# Designing an antibody Fv against the NbdA GGDEF domain

The target is the GGDEF domain of the cyclic di-GMP phosphodiesterase NbdA from Pseudomonas aeruginosa.

Target sequence: KGLAVMFLDLDHFKRINDSLGHDSGDQLLKIVSERIRSVLRDSDVVARFAGDEFCVLADLTQDHEAHILSQRLMQKMKEPIALDGRTLVMTASVGVSLYPNDGEQCEELLKNAGLALHQSKACGRNNAQFFSR

Starting binder, with VH and VL each numbered sequentially: VH: QVQLVQSGAEVKKPGASVKVSCKASGYTFTKSDINWMRQAPGQGLEWMGWIIPRYDHPTYADKFQGRVTFTLDTSISTAYMELSRLRSDDTAVYYCARTADDDDPPGQLAIWGQGTLVTVSS VL: DVVMTQSPLSLPVTLGQPASISCRSSQSLVTNSGYNDLHWYLQKPGQSPQLLIYEASNRASGVPDRFSGSGSGTDFTLKISRVEAEDVGVYYCMQGLNGLLTFGQGTKLEIK

Predicted starting complex, target first:
Amino acid sequence: KGLAVMFLDLDHFKRINDSLGHDSGDQLLKIVSERIRSVLRDSDVVARFAGDEFCVLADLTQDHEAHILSQRLMQKMKEPIALDGRTLVMTASVGVSLYPNDGEQCEELLKNAGLALHQSKACGRNNAQFFSR
Amino acid sequence: QVQLVQSGAEVKKPGASVKVSCKASGYTFTKSDINWMRQAPGQGLEWMGWIIPRYDHPTYADKFQGRVTFTLDTSISTAYMELSRLRSDDTAVYYCARTADDDDPPGQLAIWGQGTLVTVSS
Amino acid sequence: DVVMTQSPLSLPVTLGQPASISCRSSQSLVTNSGYNDLHWYLQKPGQSPQLLIYEASNRASGVPDRFSGSGSGTDFTLKISRVEAEDVGVYYCMQGLNGLLTFGQGTKLEIK
């Protein structure tokens, strides 16, 4: 069966984090992690890499499911977050690679999802990019 | 504190290659892309491409595809630009540059190297 | 390919007077996030370029407030409210849409 590897990055997190009160950045990242998990099935995995970067592993029965999931993740991130007496609205950028077409090894899939995420940011953030050769 | 320091001027003959170095300091080298530009005497700036250090992945402007190679040596925080099959119209000052912050959009090149003059003459 | 066109290419200005530089792109520079991927640089004589304005209208760190940028889509303007001697150099607009950078031809600002 297929697998999607997705990197998700919070747009402008450093600017937002710098504007928050003491220790609120870690709480923001916990809220984001909970939001990502709320979109995923029990069989899917989310892990935080570093800072504001998250990796999602999702089993696919059909290829179009990765596109649907990426859109649901992006929409979920746009919901307002109540934190420290403020309401925060942010967006996310997503890069996607698909097993086996975009790689058969873990390292290749992760690199290609990362390149797709980089392209998402280069396109102005707040979008999902699928790896293409 | 963040700095990009480039190698010194070079004089080359047509048909040769040149390799310009760009040494980074004051930040984690793998966290920011390195862009390469050039500027011929009396002319404007021209983007040559960029490299993503985290993935060792270059992107080249179409004009330079096939003649330019971007590489890295992460152990000394240094990026390299090599231009082959030099012609007299490759005479230019070559620059490396990056954004001020890892999160800044790619078009916000706030930190530039000092430039490297490459002269191609017979 | 995005073409960036600046005018004027040469701009003699009297000290203390305003200056205005126009930049036009062959296509809209509005990104998916709604900002304009248009930036302005100044290259003073003998120096590397320095970033002046990012995202059409935001001054970079350390840039005096006599510099301002405006515009959207395909038409952009850099203004200097009162030109000082240190403002001499070549001004470039640059677009970064989709991570493929293109500079305008440059506008040389000189004191009359």
């Amino acid at each position: 069966k297929g697998l999607a590897v997705m990197f998700l990055d919070l747009d402008h997190f450093k600017r937002i984090n710098d504007s928050l009160g003491h220790d609120s950045g870690d709480q923001l990242l916990k809220i984001v992690s909970e939001r990502i998990r709320s979109v995923l099935r029990d069989s899917d995995v989310v892990a935080r890499f570093a800072g504001d970067e998250f990796c999602v592993l999702a089993d696919l029965t059909q290829d179009h499911e990765a596109h649907i999931l990426s859109q649901r993740l992006m929409q979920k991130m746009k919901e307002p977050i109540a934190l420290d007496g403020r309401t925060l609205v942010m967006t996310a950028s997503v890069g996607v690679s698909l097993y086996p077409n975009d790689g058969e090894q873990c390292e290749e899939l992760l690199k290609n999802a990362g390149l797709a995420l980089h392209q998402s940011k280069a396109c102005g953030r707040n979008n999902a990019q699928f790896f293409s050769r | 504190q963040v700095q990009l320091v480039q190698s010194g001027a070079e004089v080359k003959k047509p048909g040769a290659s040149v390799k310009v170095s760009c040494k980074a300091s004051g930040y984690t080298f793998t966290k920011s892309d390195i862009n390469w530009m050039r500027q011929a005497p009396g002319q404007g700036l021209e983007w040559m491409g960029w490299i993503i250090p985290r993935y060792d992945h270059p992107t080249y402007a179409d004009k330079f595809q096939g003649r330019v190679t971007f590489t890295l040596d992460t152990s000394i925080s240094t990026a390299y630009m090599e231009l082959s099959r030099l012609r007299s119209d490759d005479t230019a000052v070559y620059y490396c540059a990056r954004t001020a912050d890892d999160d800044d959009p790619p078009g916000q090149l706030a930190i530039w190297g000092q430039g490297t003059l490459v002269t191609v003459s017979s | 390919d995005v073409v960036m066109t600046q005018s004027p290419l040469s701009l003699p200005v009297t000290l203390g007077q305003p200056a205005s530089i126009s930049c036009r792109s062959s296509q809209s520079l509005v990104t998916n996030s709604g900002y304009n991927d248009l930036h302005w640089y100044l290259q003073k004589p003998g120096q590397s370029p320095q970033l002046l304005i990012y995202e059409a209208s935001n001054r970079a760190s350390g840039v005096p407030d006599r510099f301002s940028g405006s515009g959207s889509g395909t038409d952009f303007t850099l203004k200097i409210s009162r030109v000082e001697a240190e403002d001499v150099g070549v001004y470039y607009c640059m677009q970064g849409l989709n991570g493929l950078l293109t500079f305008g031809q440059g506008t040389k600002l000189e004191i009359k």

Every structure and outcome here is a computational prediction, and none is measured in an experiment.

## CDR-H2 and the surrounding loops

Problem: The first step combines VH H57V and VL S33L. VH His57 rests on target Leu115, and VL Ser33 hydrogen-bonds to the backbone of target Gly124. Does the variant hold onto the target as well as before?

Solution: No, it is predicted to hold on less well. The valine still meets Leu115, while the leucine trades the hydrogen bond for contact with target Arg125 and Asn126, possibly a poor exchange. The parent, meaning the best design so far, changes only when a step improves on it.

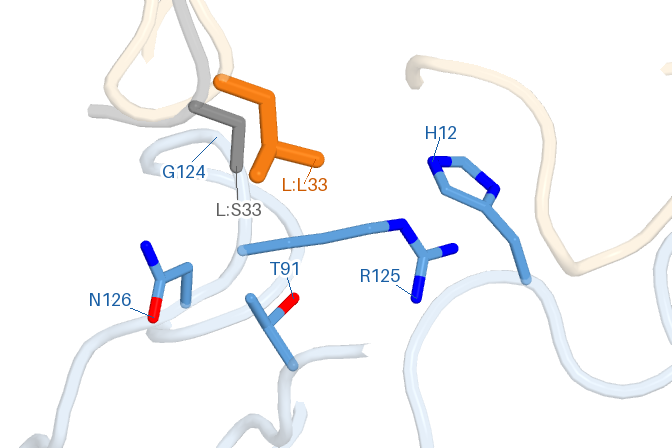
VL S33L beside target Gly124, Arg125 and Asn126, with the old side chain gray, the new one orange and target residues blue. Throughout, dashed lines are the polar contacts of just the one model drawn; the text counts only contacts that most of the models share.

Problem: VH Tyr55 lies against target Lys111, Gly114 and Leu115, with a backbone hydrogen bond to Lys111. VL Tyr35 only grazes target Gly124. Would you expect VH Y55M with VL Y35R to help engagement?

Solution: No, the pair should hinder it severely. The binder cannot be placed reliably, so its new contacts are unknown. Losing a broad ring against the target helix is a plausible cause, though the arginine may contribute.

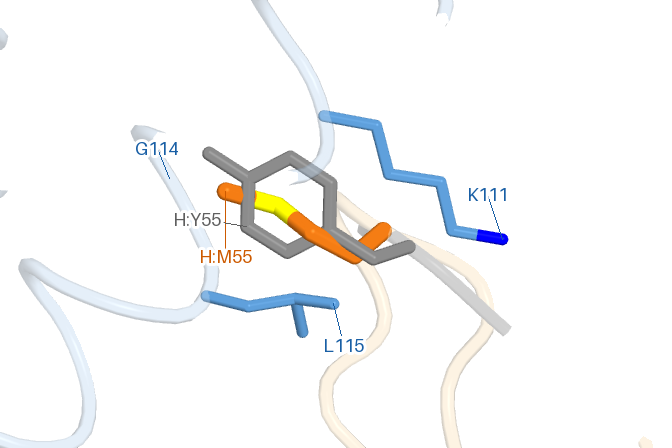
VH Y55M with target Lys111, Gly114 and Leu115.

Problem: VH Asp33 touches and hydrogen-bonds to target His118, while VH Asp104 brushes target Arg15 and Arg125. What do VH D33V and VH D104E do to affinity?

Solution: Predicted affinity decreases. The valine hardly reaches His118, VH Trp50 loses its contact there, and the glutamate only skims Arg125. The histidine probably needs a polar partner, which valine cannot be.

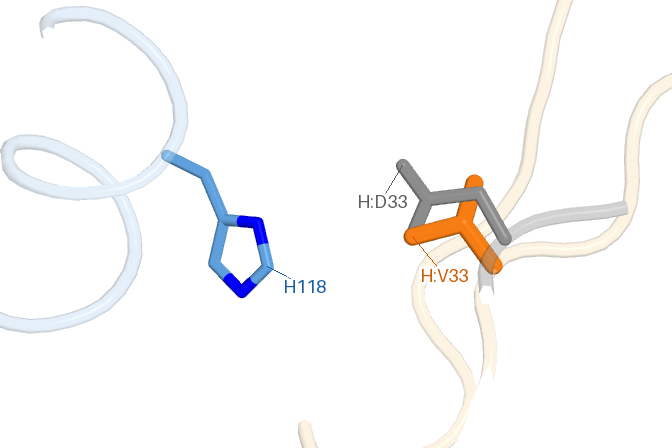
VH D33V with target His118.

Problem: VH Y55E replaces the ring lying on target Lys111, Gly114 and Leu115, and VH D104E lengthens the acid near target Arg15 and Arg125. Is the variant likely to gain or lose affinity?

Solution: It is predicted to lose a great deal, and no dependable binding arrangement emerges. Neither methionine nor glutamate appears to stand in for the tyrosine, suggesting that its flat aromatic surface matters.

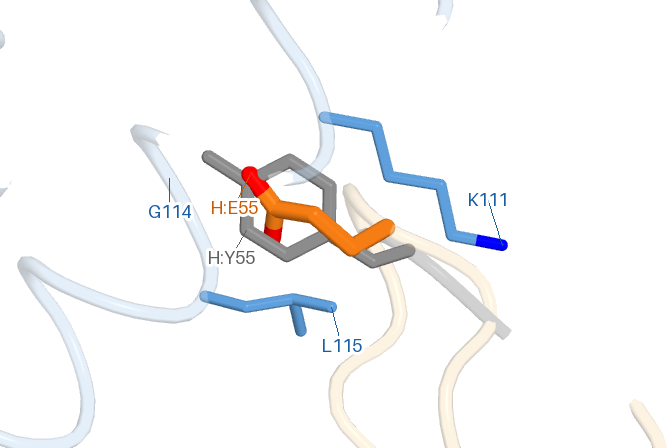
VH Y55E with target Lys111, Gly114 and Leu115.

## CDR-H3 and the contacts on either side

Problem: VH Asp101 forms a salt bridge with target Lys14, and VL Thr31 sits against target Gly124. How does VH D101E with VL T31S compare with the parent?

Solution: It probably matches the parent, which stays. The glutamate touches Lys14 without the bridge, and the serine scarcely meets Gly124. New contacts from VL Asn32 and VL Ser33 to that glycine may compensate.

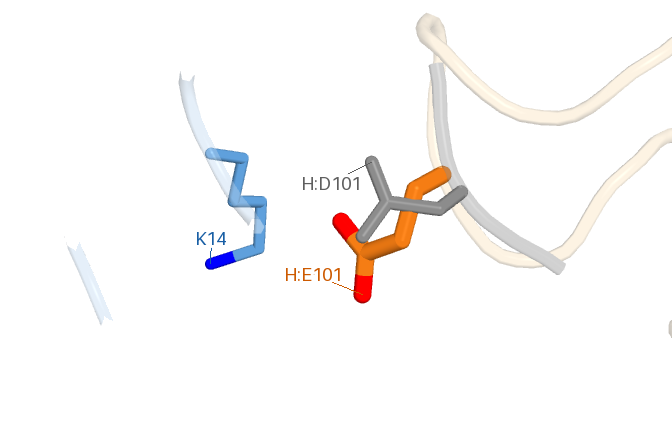
VH D101E with target Lys14.

Problem: VH Thr99 has no lasting target contact, and VL Thr31 leans on target Gly124. With VH T99A and VL T31N, does the binder hold on as well as before?

Solution: Yes, and it is predicted to hold even better, so this becomes the parent. The alanine makes no steady contact, and the asparagine stays on Gly124. Neighboring VL Asn32 gains a backbone hydrogen bond with target Cys123 and packing against it and target Asn127. The loop may be better seated, though neither mutation can be credited alone.

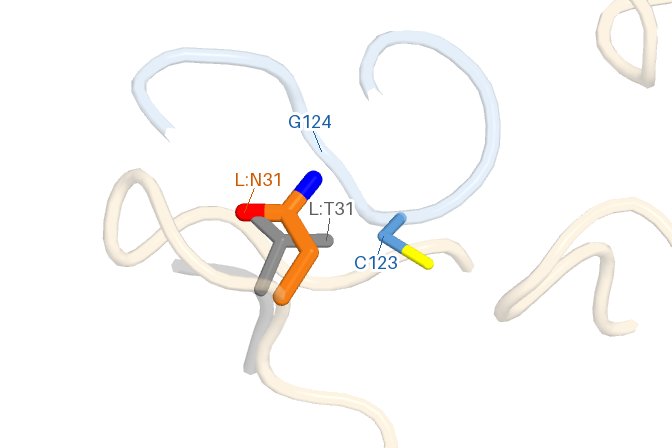
VL T31N with target Cys123 and Gly124.

Problem: VH His57 contacts target Leu115, and VH Asp104 just reaches target Arg125. Would you expect VH H57Y with VH D104E to help engagement?

Solution: No, predicted engagement seems unaffected, and the parent stays. The tyrosine covers Leu115 and the glutamate remains peripheral, so both probably do much the same job as their predecessors.

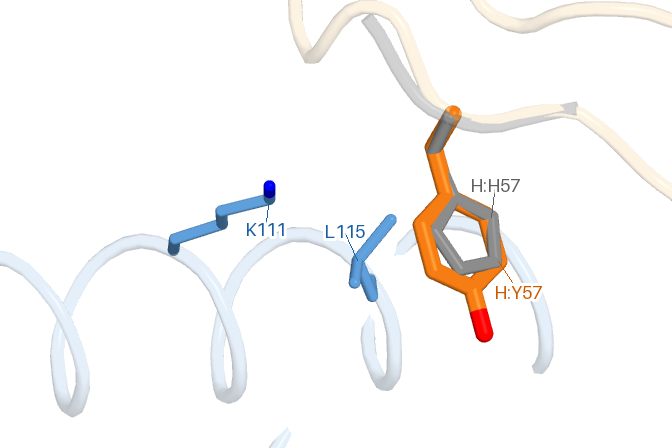
VH H57Y with target Lys111 and Leu115.

Problem: VH Ile52 rests on target His118. VH Asp103 touches target Lys14 and holds target Arg125 by a salt bridge and a backbone hydrogen bond. How do VH I52Y and VH D103T affect affinity?

Solution: Computed affinity decreases. The tyrosine still meets His118 and the threonine keeps the backbone bond, but the salt bridge is gone. The missing charge or the added bulk beside the histidine could be responsible.

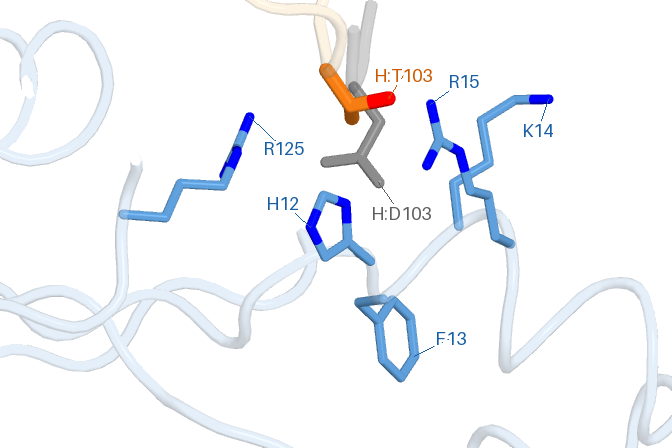
VH D103T with target Lys14, Arg15 and Arg125.

Problem: VH Arg54 forms a salt bridge with target Glu53, and VH His57 lies on target Leu115. Is VH R54E with VH H57V likely to gain or lose affinity?

Solution: It is expected to lose affinity. The valine keeps the Leu115 contact, but the glutamate finds no steady partner. Placing one acid opposite another probably hurts, although the valine may share the blame.

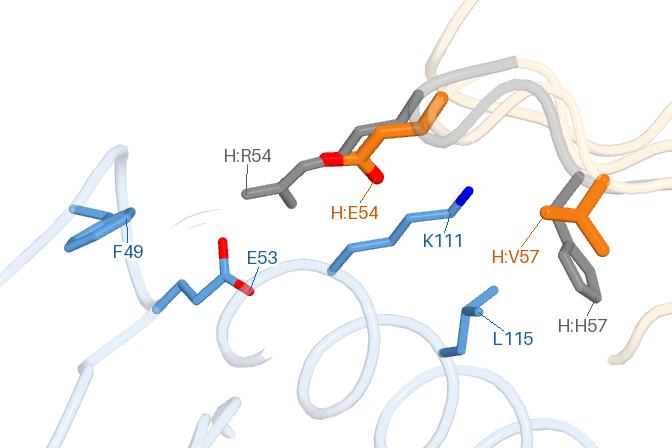
VH H57V and VH R54E with target Phe49, Glu53, Lys111 and Leu115.

Problem: VH D103W replaces the acid touching target Lys14 and paired with target Arg125. VL S33L replaces the serine bonded to target Gly124. How does the variant compare with the parent?

Solution: It probably underperforms by a wide margin. The tryptophan spreads over target His12, Lys14 and Arg15, and the leucine over target Gly124, Arg125 and Asn126. This extra packing apparently cannot replace the serine's hydrogen bond and the lost salt bridges to Arg125 and Lys14.

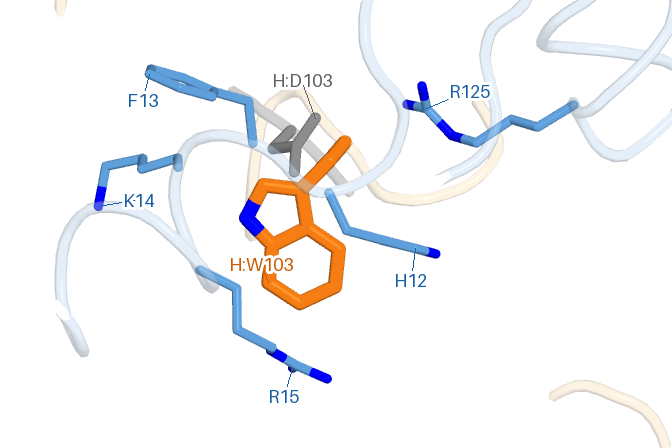
VH D103W with target His12, Lys14, Arg15 and Arg125.

Problem: VH His57 sits on target Leu115, and VL Gly99 grazes target Ala122. With VH H57Y and VL G99I, does the binder hold on as well as before?

Solution: No, its predicted hold is weaker. The tyrosine retains Leu115 and the isoleucine reaches target Gln119, but VL Asn98 loses its backbone hydrogen bond with Ala122. Since VH H57Y seems tolerated earlier, bulk in place of the glycine is the likelier problem.

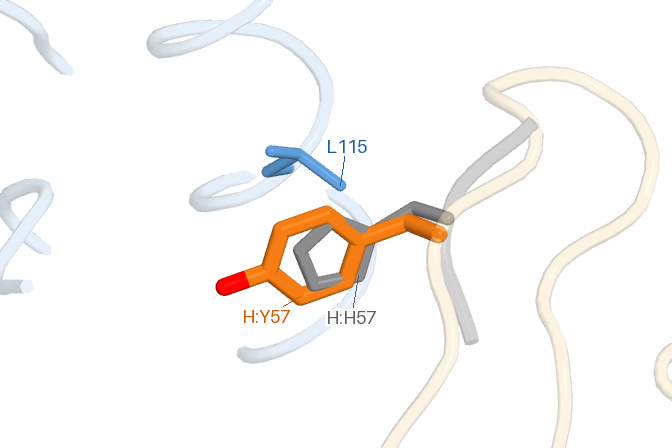
VH H57Y with target Leu115.

## The VL loops and their VH partners

Problem: VH Pro106 has no steady target contact in the parent. VL Asn32 hydrogen-bonds to the backbone of target Cys123 and touches it and target Asn127. Would you expect VH P106A with VL N32T to help engagement?

Solution: Yes, it should help slightly, and both mutations carry forward. The threonine keeps those contacts and adds hydrogen bonds to Asn127 and the backbone of target Gly124 and Arg125. Its compact, hydroxyl-bearing side chain seems to suit this loop, though the alanine could help indirectly.

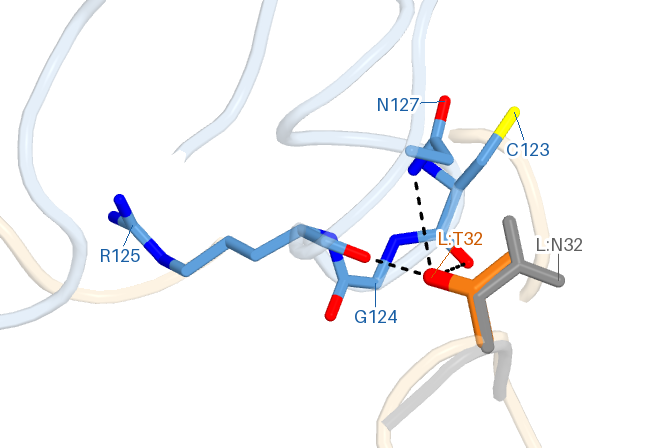
VL N32T with target Cys123, Gly124, Arg125 and Asn127.

Problem: VH Arg54 pairs with target Glu53, and VH His57 meets target Leu115. What is the effect of VH R54K with VH H57Y on affinity?

Solution: No discernible effect is predicted, so the parent stays. The lysine only brushes Glu53, while the tyrosine keeps Leu115. Given the earlier glutamate result, a compatible charge may matter more here than a firm salt bridge.

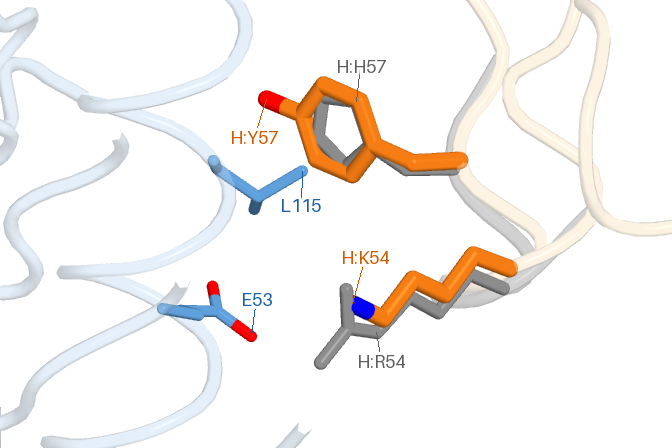
VH H57Y and VH R54K with target Glu53 and Leu115.

Problem: VH H57Y changes the ring on target Leu115, and VL T32N replaces the threonine bonded to target Cys123, Gly124, Arg125 and Asn127. Is affinity likely to rise or fall?

Solution: It is predicted to fall. The tyrosine stays on Leu115, but the asparagine bonds only to Cys123. Because VH H57Y appears in two neutral steps, the thinner hydrogen-bond network is the more probable cause.

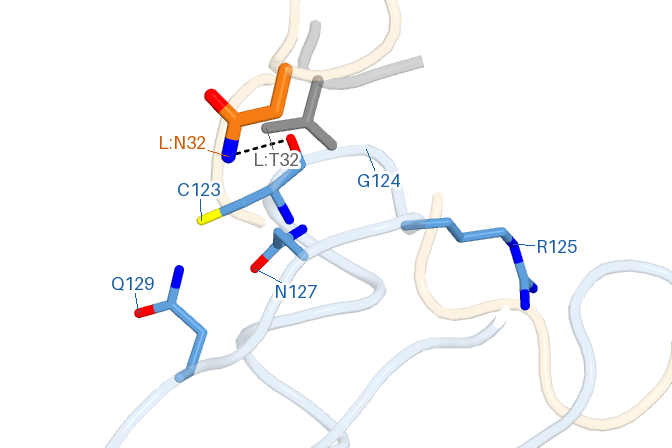
VL T32N with target Cys123, Gly124, Arg125 and Asn127.

Problem: VH Asp33 hydrogen-bonds to target His118, and VL Asn31 rests against target Gly124. How does VH D33V with VL N31S fare against the parent?

Solution: It probably underperforms. The valine scarcely meets His118, VH Trp50 again loses that contact, and the serine only skims target Cys123 and Gly124. This echoes the earlier VH D33V step and suggests the same disruption around the histidine.

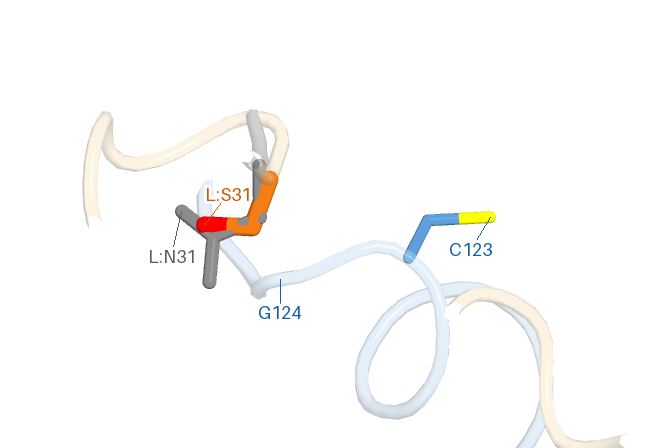
VL N31S with target Cys123 and Gly124.

Problem: VL Thr32 bonds to target Cys123, Gly124, Arg125 and Asn127, while VL Asp37 lightly touches target Ala122. With VL T32N and VL D37A, does the binder hold on as well as before?

Solution: No, it is modelled to hold on less well. The asparagine again bonds only to Cys123, and the alanine has no lasting contact. A second setback on restoring asparagine points to the threonine's value, though VL D37A may also cost something.

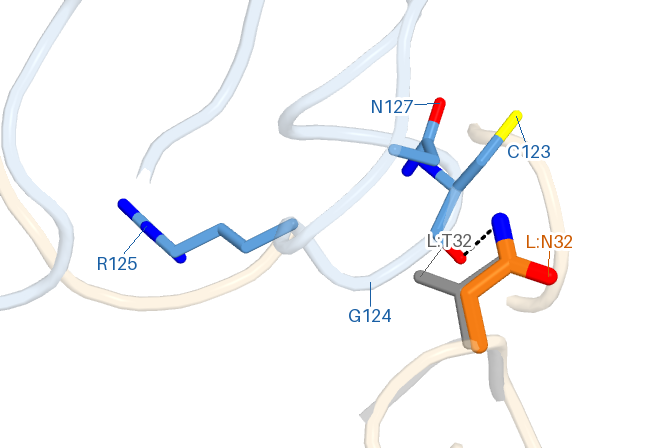
VL T32N beside target Cys123, Gly124, Arg125 and Asn127.

Problem: VL Thr32 bonds along that same target loop, and VL Ser33 bonds to the backbone of target Gly124. Would you expect VL T32D with VL S33E to help engagement?

Solution: No, the pair should hinder it greatly. The aspartate keeps a bond to target Asn127 but loses the side-chain bonds to the loop's backbone. The glutamate bonds to target His12 yet lies near target Asp11. Replacing hydroxyls with carboxylates, which cannot donate hydrogen bonds, probably hurts, as may charge repulsion.

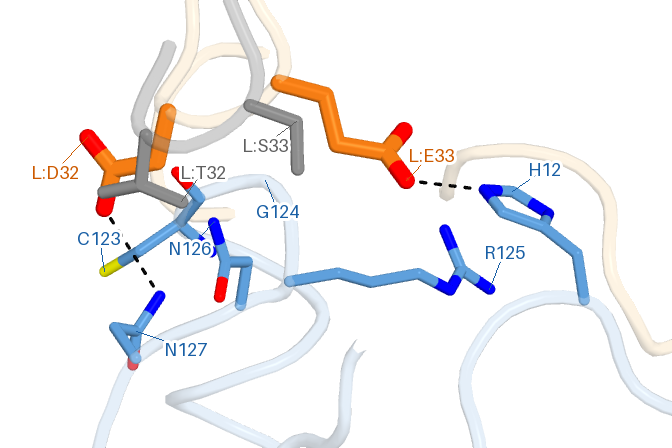
VL T32D and VL S33E with target His12, Cys123, Gly124 and Asn127.

Problem: VH Asp104 grazes target Arg15, and VL Gly96 just reaches target Ala122. What do VH D104E and VL G96S do to affinity?

Solution: Predicted affinity increases slightly, and both mutations are kept. The glutamate brushes target Arg125, and the serine remains at the edge of Ala122. These contacts do not explain the gain.

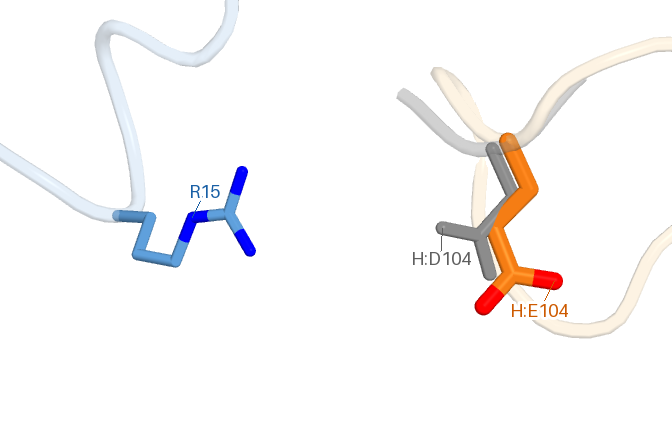
VH D104E with target Arg15.

## The whole interface

The best design carries VH T99A, D104E and P106A with VL T31N, N32T and G96S. It is predicted to be far better than the start, and its interface is modelled with confidence.

Final sequence: VH: QVQLVQSGAEVKKPGASVKVSCKASGYTFTKSDINWMRQAPGQGLEWMGWIIPRYDHPTYADKFQGRVTFTLDTSISTAYMELSRLRSDDTAVYYCARAADDDEPAGQLAIWGQGTLVTVSS VL: DVVMTQSPLSLPVTLGQPASISCRSSQSLVNTSGYNDLHWYLQKPGQSPQLLIYEASNRASGVPDRFSGSGSGTDFTLKISRVEAEDVGVYYCMQSLNGLLTFGQGTKLEIK

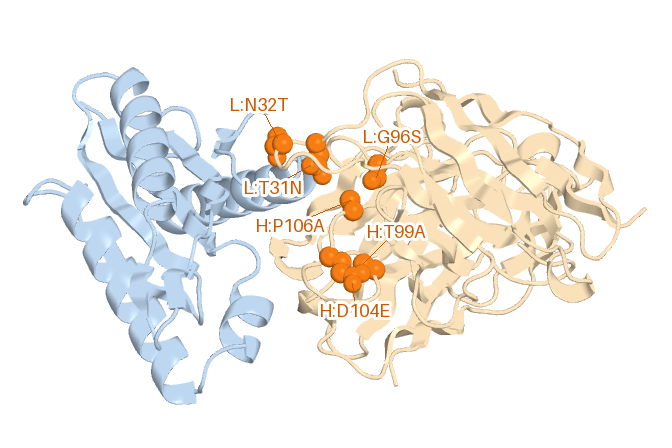
The final complex, with the target pale blue, the binder pale orange and side chains that differ from the start as orange spheres.

Along the target helix, the predictions favor an aromatic VH Tyr55 over target Lys111, Gly114 and Leu115, and a polar VH Asp33 bonded to target His118, flanked by VH Trp50 and VH Ile52. Histidine or tyrosine seems acceptable at VH position 57 against target Leu115, as does arginine or lysine at VH position 54 opposite target Glu53.

At the target loop from Cys123 to Asn127, they favor small hydrogen-bonding side chains, especially VL Thr32 between VL Asn31 and VL Ser33, with an acidic VH Asp103 near target Arg125.

Because the mutations come in pairs, each preference is an inference. On that basis, the predictions argue against removing the ring at VH position 55, valine at VH position 33, acids at VH position 54 or VL positions 32 and 33, and bulky hydrophobic residues at VH position 103 or VL positions 33 and 99.